Designing a minibinder against an Actinomycetota ribosomal-protein-alanine acetyltransferase

A methionine, with its flexible, oily side chain, sits on a helix at the chosen site of this target, a ribosomal-protein-alanine acetyltransferase from Actinomycetota. The binder is a helical protein of 64 residues. All complexes here are computer models, and every binding outcome is a prediction drawn from them.

Target sequence: MPTPASLSTDKTVGVLLAPGCEEVEALAVVDALFRAGIHADLIAVFEDLRVVSSHGVSITCDLLLAQADLASYELLFLPGGMPGTMNLAANEQVCREIDRRAKAGLDLAAICAAPSILASRGHLRGRRATANPGFMEAIAEGGAHALEERVVIDGPFLTSRGAGTAFELGFAIVERFLGEKAAGAVREALVY

Starting binder: MEDKKKLTEEELELAKEIFKKLTGNEEKAKIYFKVAKALGLTKEQFKSFGSKKGREIFEELKKR

Folding the sequences together gives this model.
């Protein structure tokens, strides 16, 4: 990802891309962040910088997971997609950082199927959250108060529903980092 | 529908075979089997997100 010409913050976002990710969910969030002047890294979870999405889109990431300091990011973002969500959930380094952030109250965003990772690991117990309609039962079984709102924020957890809500998740991250005025400006720049 | 129910024990063994073929690695297949169980995947979810080869295997076993 190119760095925005003018940064609005020194806070950064790490975006975890595994084979079979939902490319629209990943890239819509990144597009909103870029327009806001927030730097985001695309992090390839396996050992190839090229990640092929669930729809066959080839994405060249910025760095490998093995090269990343995941703790350095203000927020980690888990895009959905299948098998992308399974590839994230099966990765020990990813899951260790998820657990560390959840215990420390550090920001995690997840969309579509990916909130089920947080739920299955016990991090959404008693939390308001959302997911893809097909995963609402899974997060409820993990103890979440599952809401059908397009973006749900509860403490360090930002959750959303699918490709059609991905820009709104991006706006929520912008608002969290830079405030409501900045999020509104990005929304207008995207003709949203 | 039956495809919207959680995988049965027999279907979980099928999923393990499919994950082994997708990953080419038995240890990875065990991990992916554990993940599929932990995420509570339904038959429909597995089928919808599987590879063409995985879907073919799943459909063949349904005929048995």
């Amino acid at each position: 990802m190119p760095t925005p010409a003018s940064l609005s913050t020194d806070k950064t976002v790490g975006v975890l891309l595994a084979p079979g990710c939902e490319e629209v969910e990943a890239l819509a969030v990144v597009d909103a962040l870029f327009r806001a002047g927030i730097h985001a890294d695309l992090i390839a979870v396996f050992e190839d910088l090229r990640v092929v999405s669930s729809h066959g889109v080839s994405i060249t990431c910025d760095l490998l997971l093995a090269q990343a300091d995941l703790a350095s990011y203000e927020l980690l973002f888990l895009p959905g997609g299948m098998p992308g969500t399974m590839n994230l959930a099966a990765n020990e380094q990813v899951c260790r950082e998820i657990d560390r952030r959840a215990k420390a109250g550090l920001d995690l965003a997840a969309i579509c199927a990916a909130p089920s990772i947080l739920a299955s690991r016990g991090h959404l117990r008693g939390r308001r959250a959302t997911a893809n309609p097909g995963f609402m039962e899974a997060i409820a079984e993990g103890g979440a108060h599952a809401l059908e709102e397009r973006v749900v924020i509860d403490g360090p957890f930002l959750t959303s529903r699918g490709a059609g809500t991905a820009f709104e998740l991006g706006f929520a991250i912008v608002e969290r980092f830079l405030g409501e005025k900045a999020a509104g400006a990005v929304r207008e720049a995207l003709v949203y | 529908m039956e495809d919207k129910k959680k995988l049965t024990e027999e279907e979980l063994e099928l999923a393990k075979e499919i994950f082994k073929k997708l990953t080419g690695n038995e240890e990875k297949a065990k991990i992916y089997f554990k993940v599929a169980k932990a995420l509570g995947l339904t038959k429909e979810q597995f089928k919808s997100f599987g590879s063409k080869k995985g879907r073919e295997i799943f459909e063949e076993l349904k005929k048995r």

At the start, the binder's second helix lays Tyr32 and Val35 against that methionine, the target's Met86. Each design mutates the binder and is compared with the running best, initially the starting sequence.

Design 1. What does A38I do in the second helix? Result: it ranks worse. Ala38 only grazes the target's Ser120, and with isoleucine the binder cannot be placed reliably. A larger, branched side chain may not fit there.

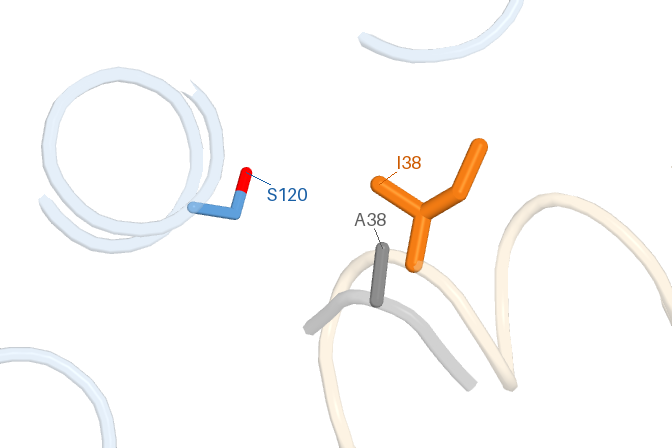
A38I beside the target's Ser120, with the old side chain gray, the new one orange and target residues blue. Only one of the repeated predictions is pictured each time, with dashes for its possible hydrogen bonds; the text counts only contacts that most of the models share.

Design 2. How does A36K fare together with F49W? Result: predicted affinity falls sharply. Ala36 in the second helix and Phe49 in the third only brush the target's Met86 and Pro83, respectively. The variant has no dependable pose, so the added charge and bulk cannot be judged separately.

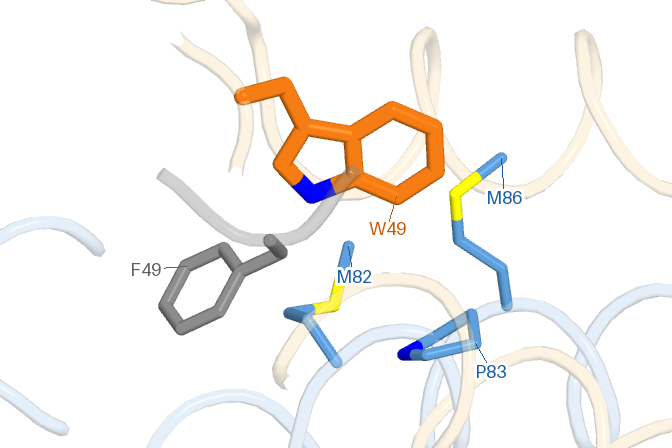
F49W, overlaid on the earlier pose, with the target's Met82, Pro83 and Met86.

Design 3. What follows from V35I, mid-way along the second helix? Result: the predicted effect is negative. Val35 nestles against the target's Met86, Ala89 and Ala90, while isoleucine leaves the pose uncertain. That one extra carbon matters suggests a snug fit.

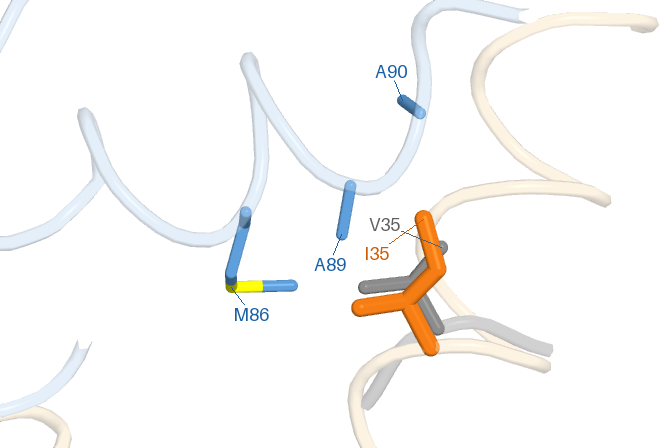
V35I with the target's Met86, Ala89 and Ala90.

Design 4. What happens with L39S and Q45T? Result: the design ranks far worse. Leu39, ending the second helix, rests on the target's Ser116 and Ile117. Gln45, in the third, hydrogen-bonds to the target's Gly134 backbone and touches Phe135. No reliable pose emerges. Both side chains shorten, and either lost hydrophobic surface or lost reach could be responsible.

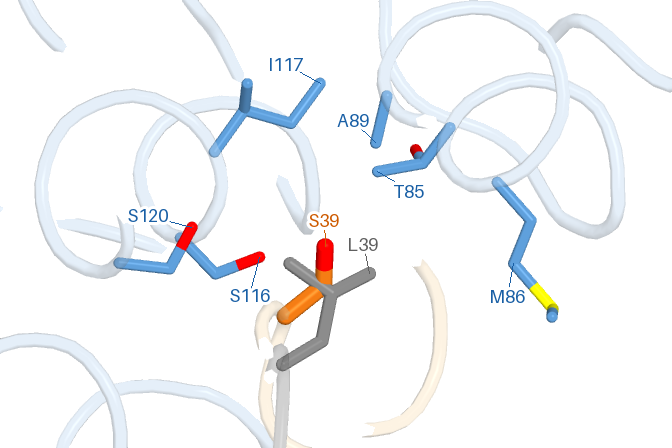
L39S, overlaid on the earlier pose, near the target's Ala89, Ser116 and Ile117.

Design 5. How does Y32H change the second helix's fit? Result: the binder is predicted to bind more weakly. Tyr32 covers the target's Met86, Asn87 and Ala90 and hydrogen-bonds to Asn87. With histidine the placement is doubtful, perhaps because the smaller ring cannot supply both the packing and the bond.

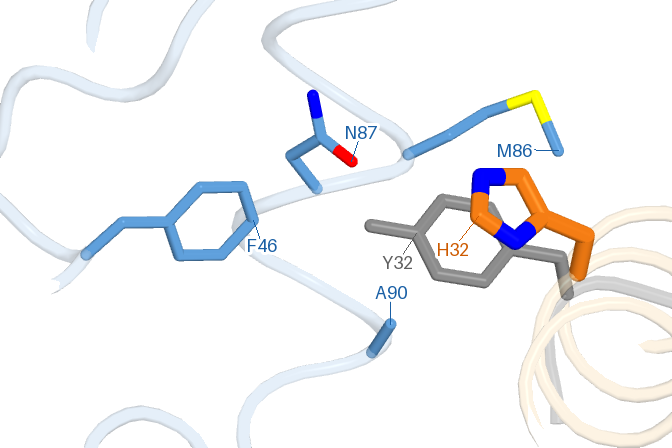
Y32H with the target's Phe46, Met86, Asn87 and Ala90.

Design 6. Where do A36V and L41F leave the binder? Result: the predicted effect is strongly negative. Leu41, in a loop, meets the target's Met82, Met86 and Phe135, and Ala36 skims Met86. Both replacements remain hydrophobic but grow, so crowding is plausible, although the pose is too uncertain to show it.

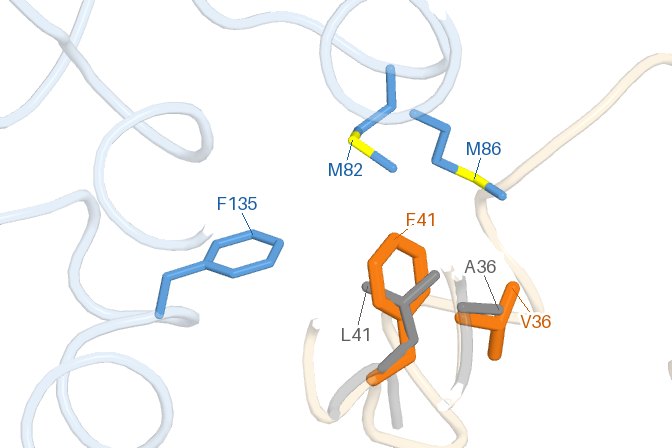
L41F and A36V with the target's Met82, Met86 and Phe135.

Design 7. What is the effect of V35M? Result: predicted affinity drops steeply. Valine's fit against the target's Met86, Ala89 and Ala90 again gives way to an unresolved pose. Methionine is flexible but longer, which supports the inference that space is limited.

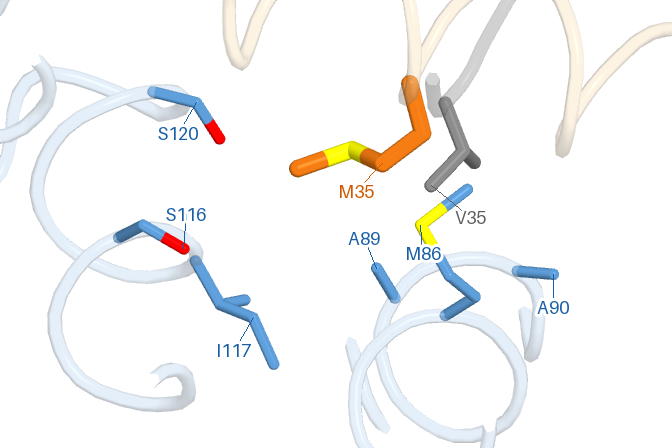
V35M near the target's Met86, Ala89, Ala90 and Ile117.

Design 8. How do Y32H and Q45W behave together? Result: the pair ranks far worse, with no trustworthy pose. It replaces the side chains bonding to the target's Asn87 and Gly134. Y32H alone costs less, so bulky tryptophan beside the Gly134 loop probably adds to the penalty.

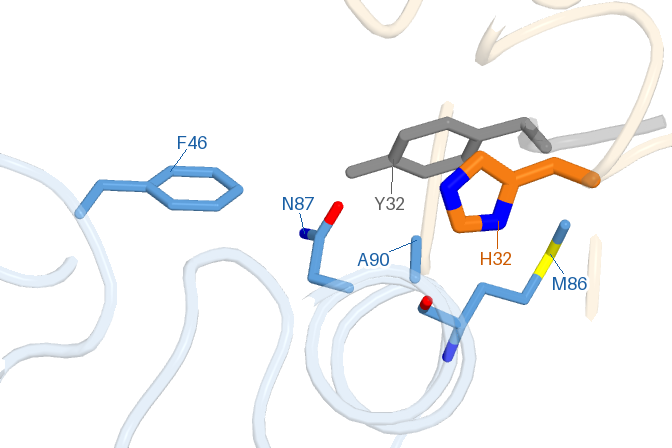
Y32H, overlaid on the earlier pose, with the target's Phe46, Met86, Asn87 and Ala90.

Design 9. What comes of Q45S with K53M? Result: predicted affinity rises, making this the running best. Ser45 retains glutamine's bond to the target's Gly134 backbone and its contact with Phe135. Position 53, in the fourth helix, makes no lasting contact with either side chain. The binder shifts: Lys4 reaches the target's Glu137 and Tyr32 reaches Pro83, while Ile31, Val35 and Leu39 release Ala90, Ala89 and Ser116, respectively. Shorter serine may permit this reseating, but neither mutation is tested alone.

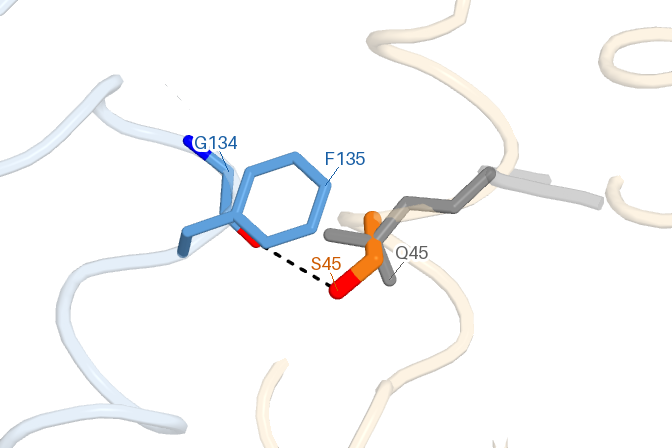
Q45S with the target's Gly134 and Phe135.

Design 10. What do K6E and F49Y do? Result: the binder is predicted to bind far more weakly. Lys6, in a loop, now only just reaches the target's Glu141; glutamate loses that contact and may be repelled. Phe49 lies on the target's Met82 and Met86, whereas tyrosine meets Gly81, Met82, Ala113 and Phe135, possibly burying its hydroxyl at a cost. The binder's Phe19 and Phe46 also gain contacts, so wider contact does not guarantee a better rank.

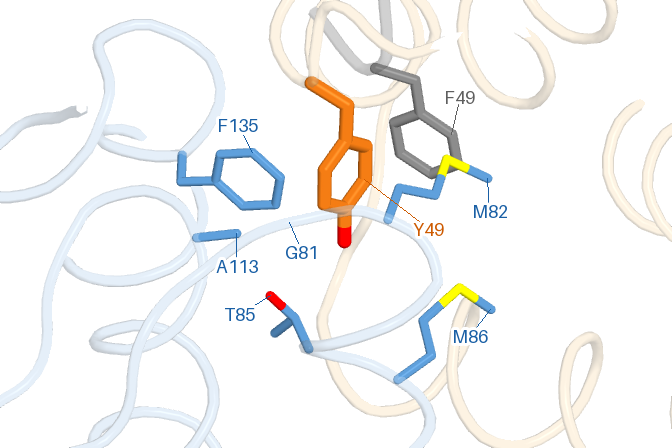
F49Y among the target's Gly81, Met82, Met86, Ala113 and Phe135.

Design 11. How does G40N affect the loop after the second helix? Result: the predicted effect is positive, and the mutation is kept. Gly40 scarcely meets the target's Ala138, but Asn40 settles against Ala138 and Glu141. A small polar side chain likely suits this partly charged surface. The binder's Phe46 also gains the target's Met82, and Phe49 gains Gly81 and Ala113.

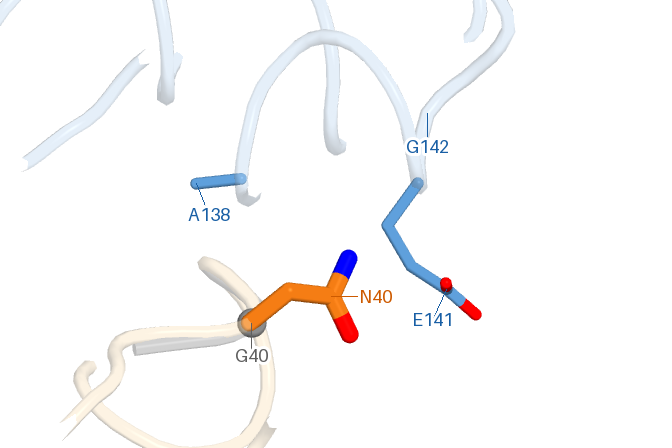
G40N with the target's Ala138, Glu141 and Gly142.

Design 12. What happens with I31K and E44S? Result: the design ranks worse. Before and after, position 31 in the second helix only grazes the target's Ala90, and position 44 in the third only grazes Gly134. The binder's Lys4 gains a salt bridge to Glu137, and its Ser48 bonds to Asn132 and Gly134. These contacts do not explain the decline.

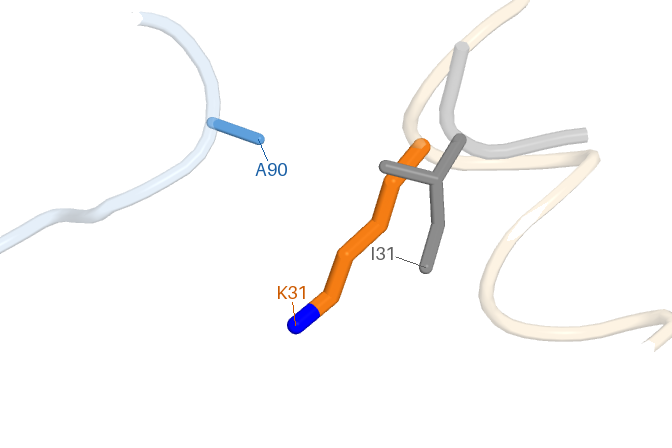
I31K beside the target's Ala90.

Design 13. How does E44S fare with F49S? Result: the binder is predicted to bind more tightly, and both mutations carry forward. Position 44 still just skims the target's Gly134. Ser49 keeps only Met82 from phenylalanine's broad patch. However, the binder's Ser45 gains a backbone-to-backbone bond with Gly134, Ser51 bonds to the Met82 backbone, and Met53 reaches Pro83. Removing the ring may let the chains draw closer, though the credit belongs to the pair.

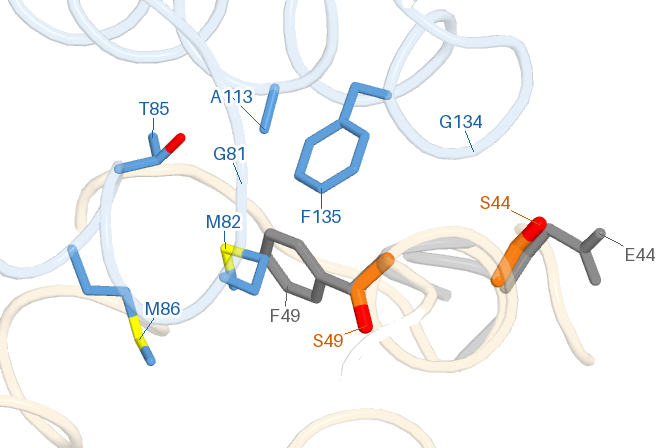
F49S and E44S near the target's Met82, Met86, Gly134 and Phe135.

Design 14. What do the reversions N40G and S44E do? Result: predicted affinity falls. Glu44 leans more firmly on the target's Gly134 than serine does, but Gly40 gives up Glu141 and hardly reaches Ala138. Given design 11, losing asparagine is the likelier cause.

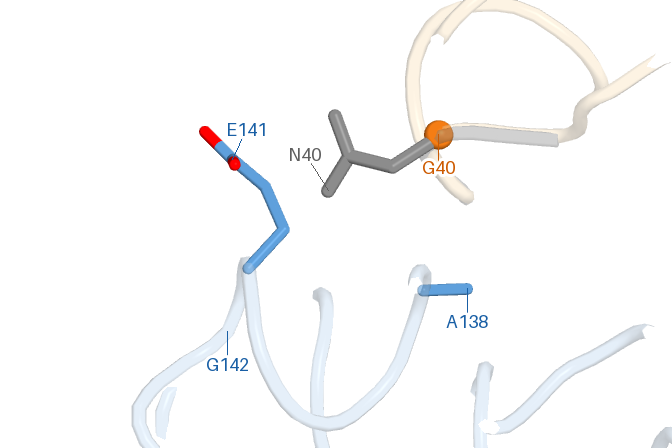
N40G with the target's Ala138, Glu141 and Gly142.

Design 15. What is the effect of S44K? Result: it ranks about the same, and Ser44 stays. Lysine makes fuller contact with the target's Gly134, while the binder's Phe46 loses Met82. Position 44 appears fairly tolerant.

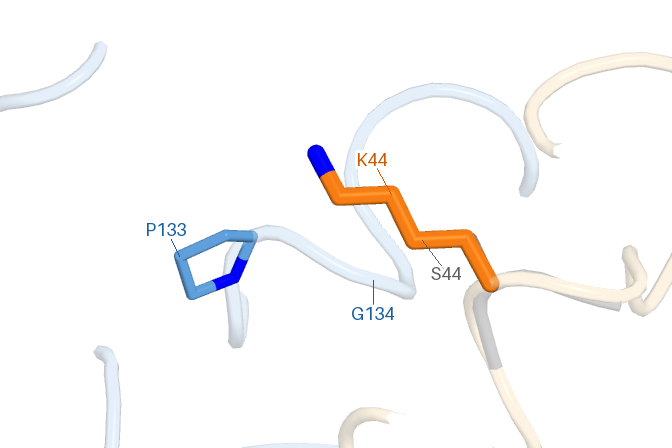
S44K beside the target's Pro133 and Gly134.

Design 16. How do V35F and S51E fare? Result: the design ranks far worse. Phe35 touches the same target residues as valine, but the binder's Tyr32 loses Asn87, hydrogen bond included, and Phe19 loses Met86. In the loop, Glu51 forfeits serine's bond to the target's Met82 backbone. Crowding at 35 fits the earlier designs, although either mutation could contribute.

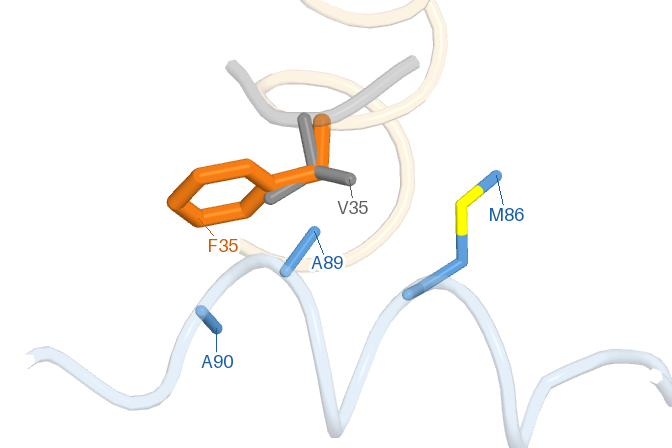
V35F with the target's Met86, Ala89 and Ala90.

Design 17. What follows from F33Y with M53F? Result: predicted affinity rises, giving a new running best. Position 33, in the second helix, stays clear of the target. Met53 touches only the target's Pro83, whereas Phe53 spans Met82, Pro83 and Met86. An aromatic ring on this hydrophobic patch is the likely reason, though a contribution from Tyr33 cannot be excluded.

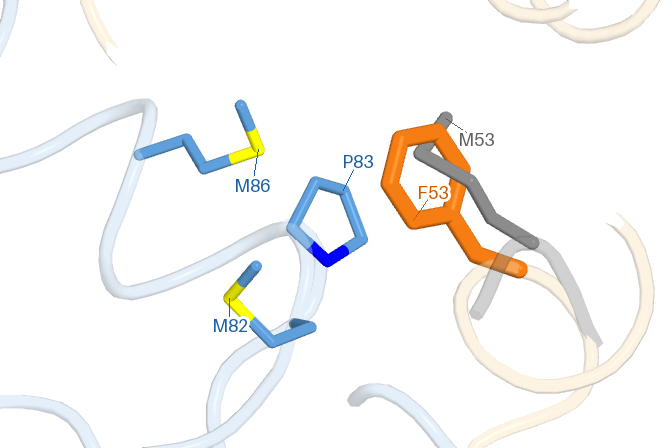
M53F with the target's Met82, Pro83 and Met86.

Design 17 is the overall best. It ranks far better than the start, has a confidently modelled interface, and carries F33Y, G40N, E44S, Q45S, F49S and K53F.

Final binder: MEDKKKLTEEELELAKEIFKKLTGNEEKAKIYYKVAKALNLTKSSFKSSGSKFGREIFEELKKR

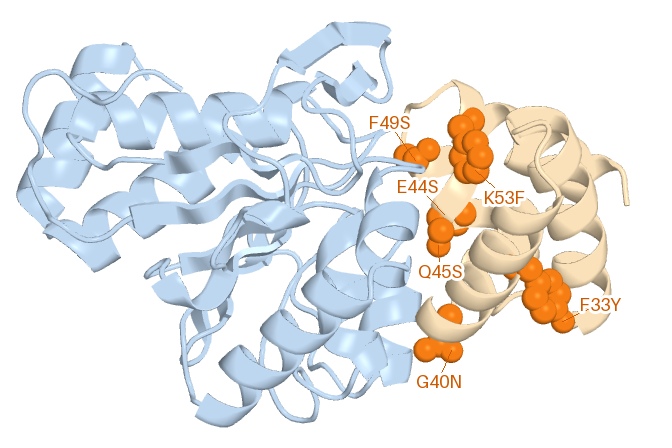
The whole final complex, with the target pale blue, the binder pale orange and side chains that differ from the start as orange spheres.

The predictions favor a closely fitted hydrophobic cover for the target's Met82, Pro83 and Met86 and the nearby alanines. The binder provides this through Tyr32, which also bonds to Asn87, a compact Val35, and Phe46 and Phe53. Its Leu39 and Leu41 extend the cover to the target's Ile117 and Phe135.

Near the target's loops, the models favor small residues: Ser45 bonding to Gly134, Ser51 bonding to the Met82 backbone, and Ser49 between them, with Gly50 bonding to His55. At the acidic edge, the binder's Asn40 and Lys6 meet Glu141, and Lys4 meets Glu137.

The predictions most clearly discourage enlarging binder position 35, isoleucine at 38, and histidine at 32. Paired mutations also suggest, less firmly, avoiding extra bulk at 36, 41, 45 and 49, serine at 39, lysine at 31, and glutamate at 6 or 51.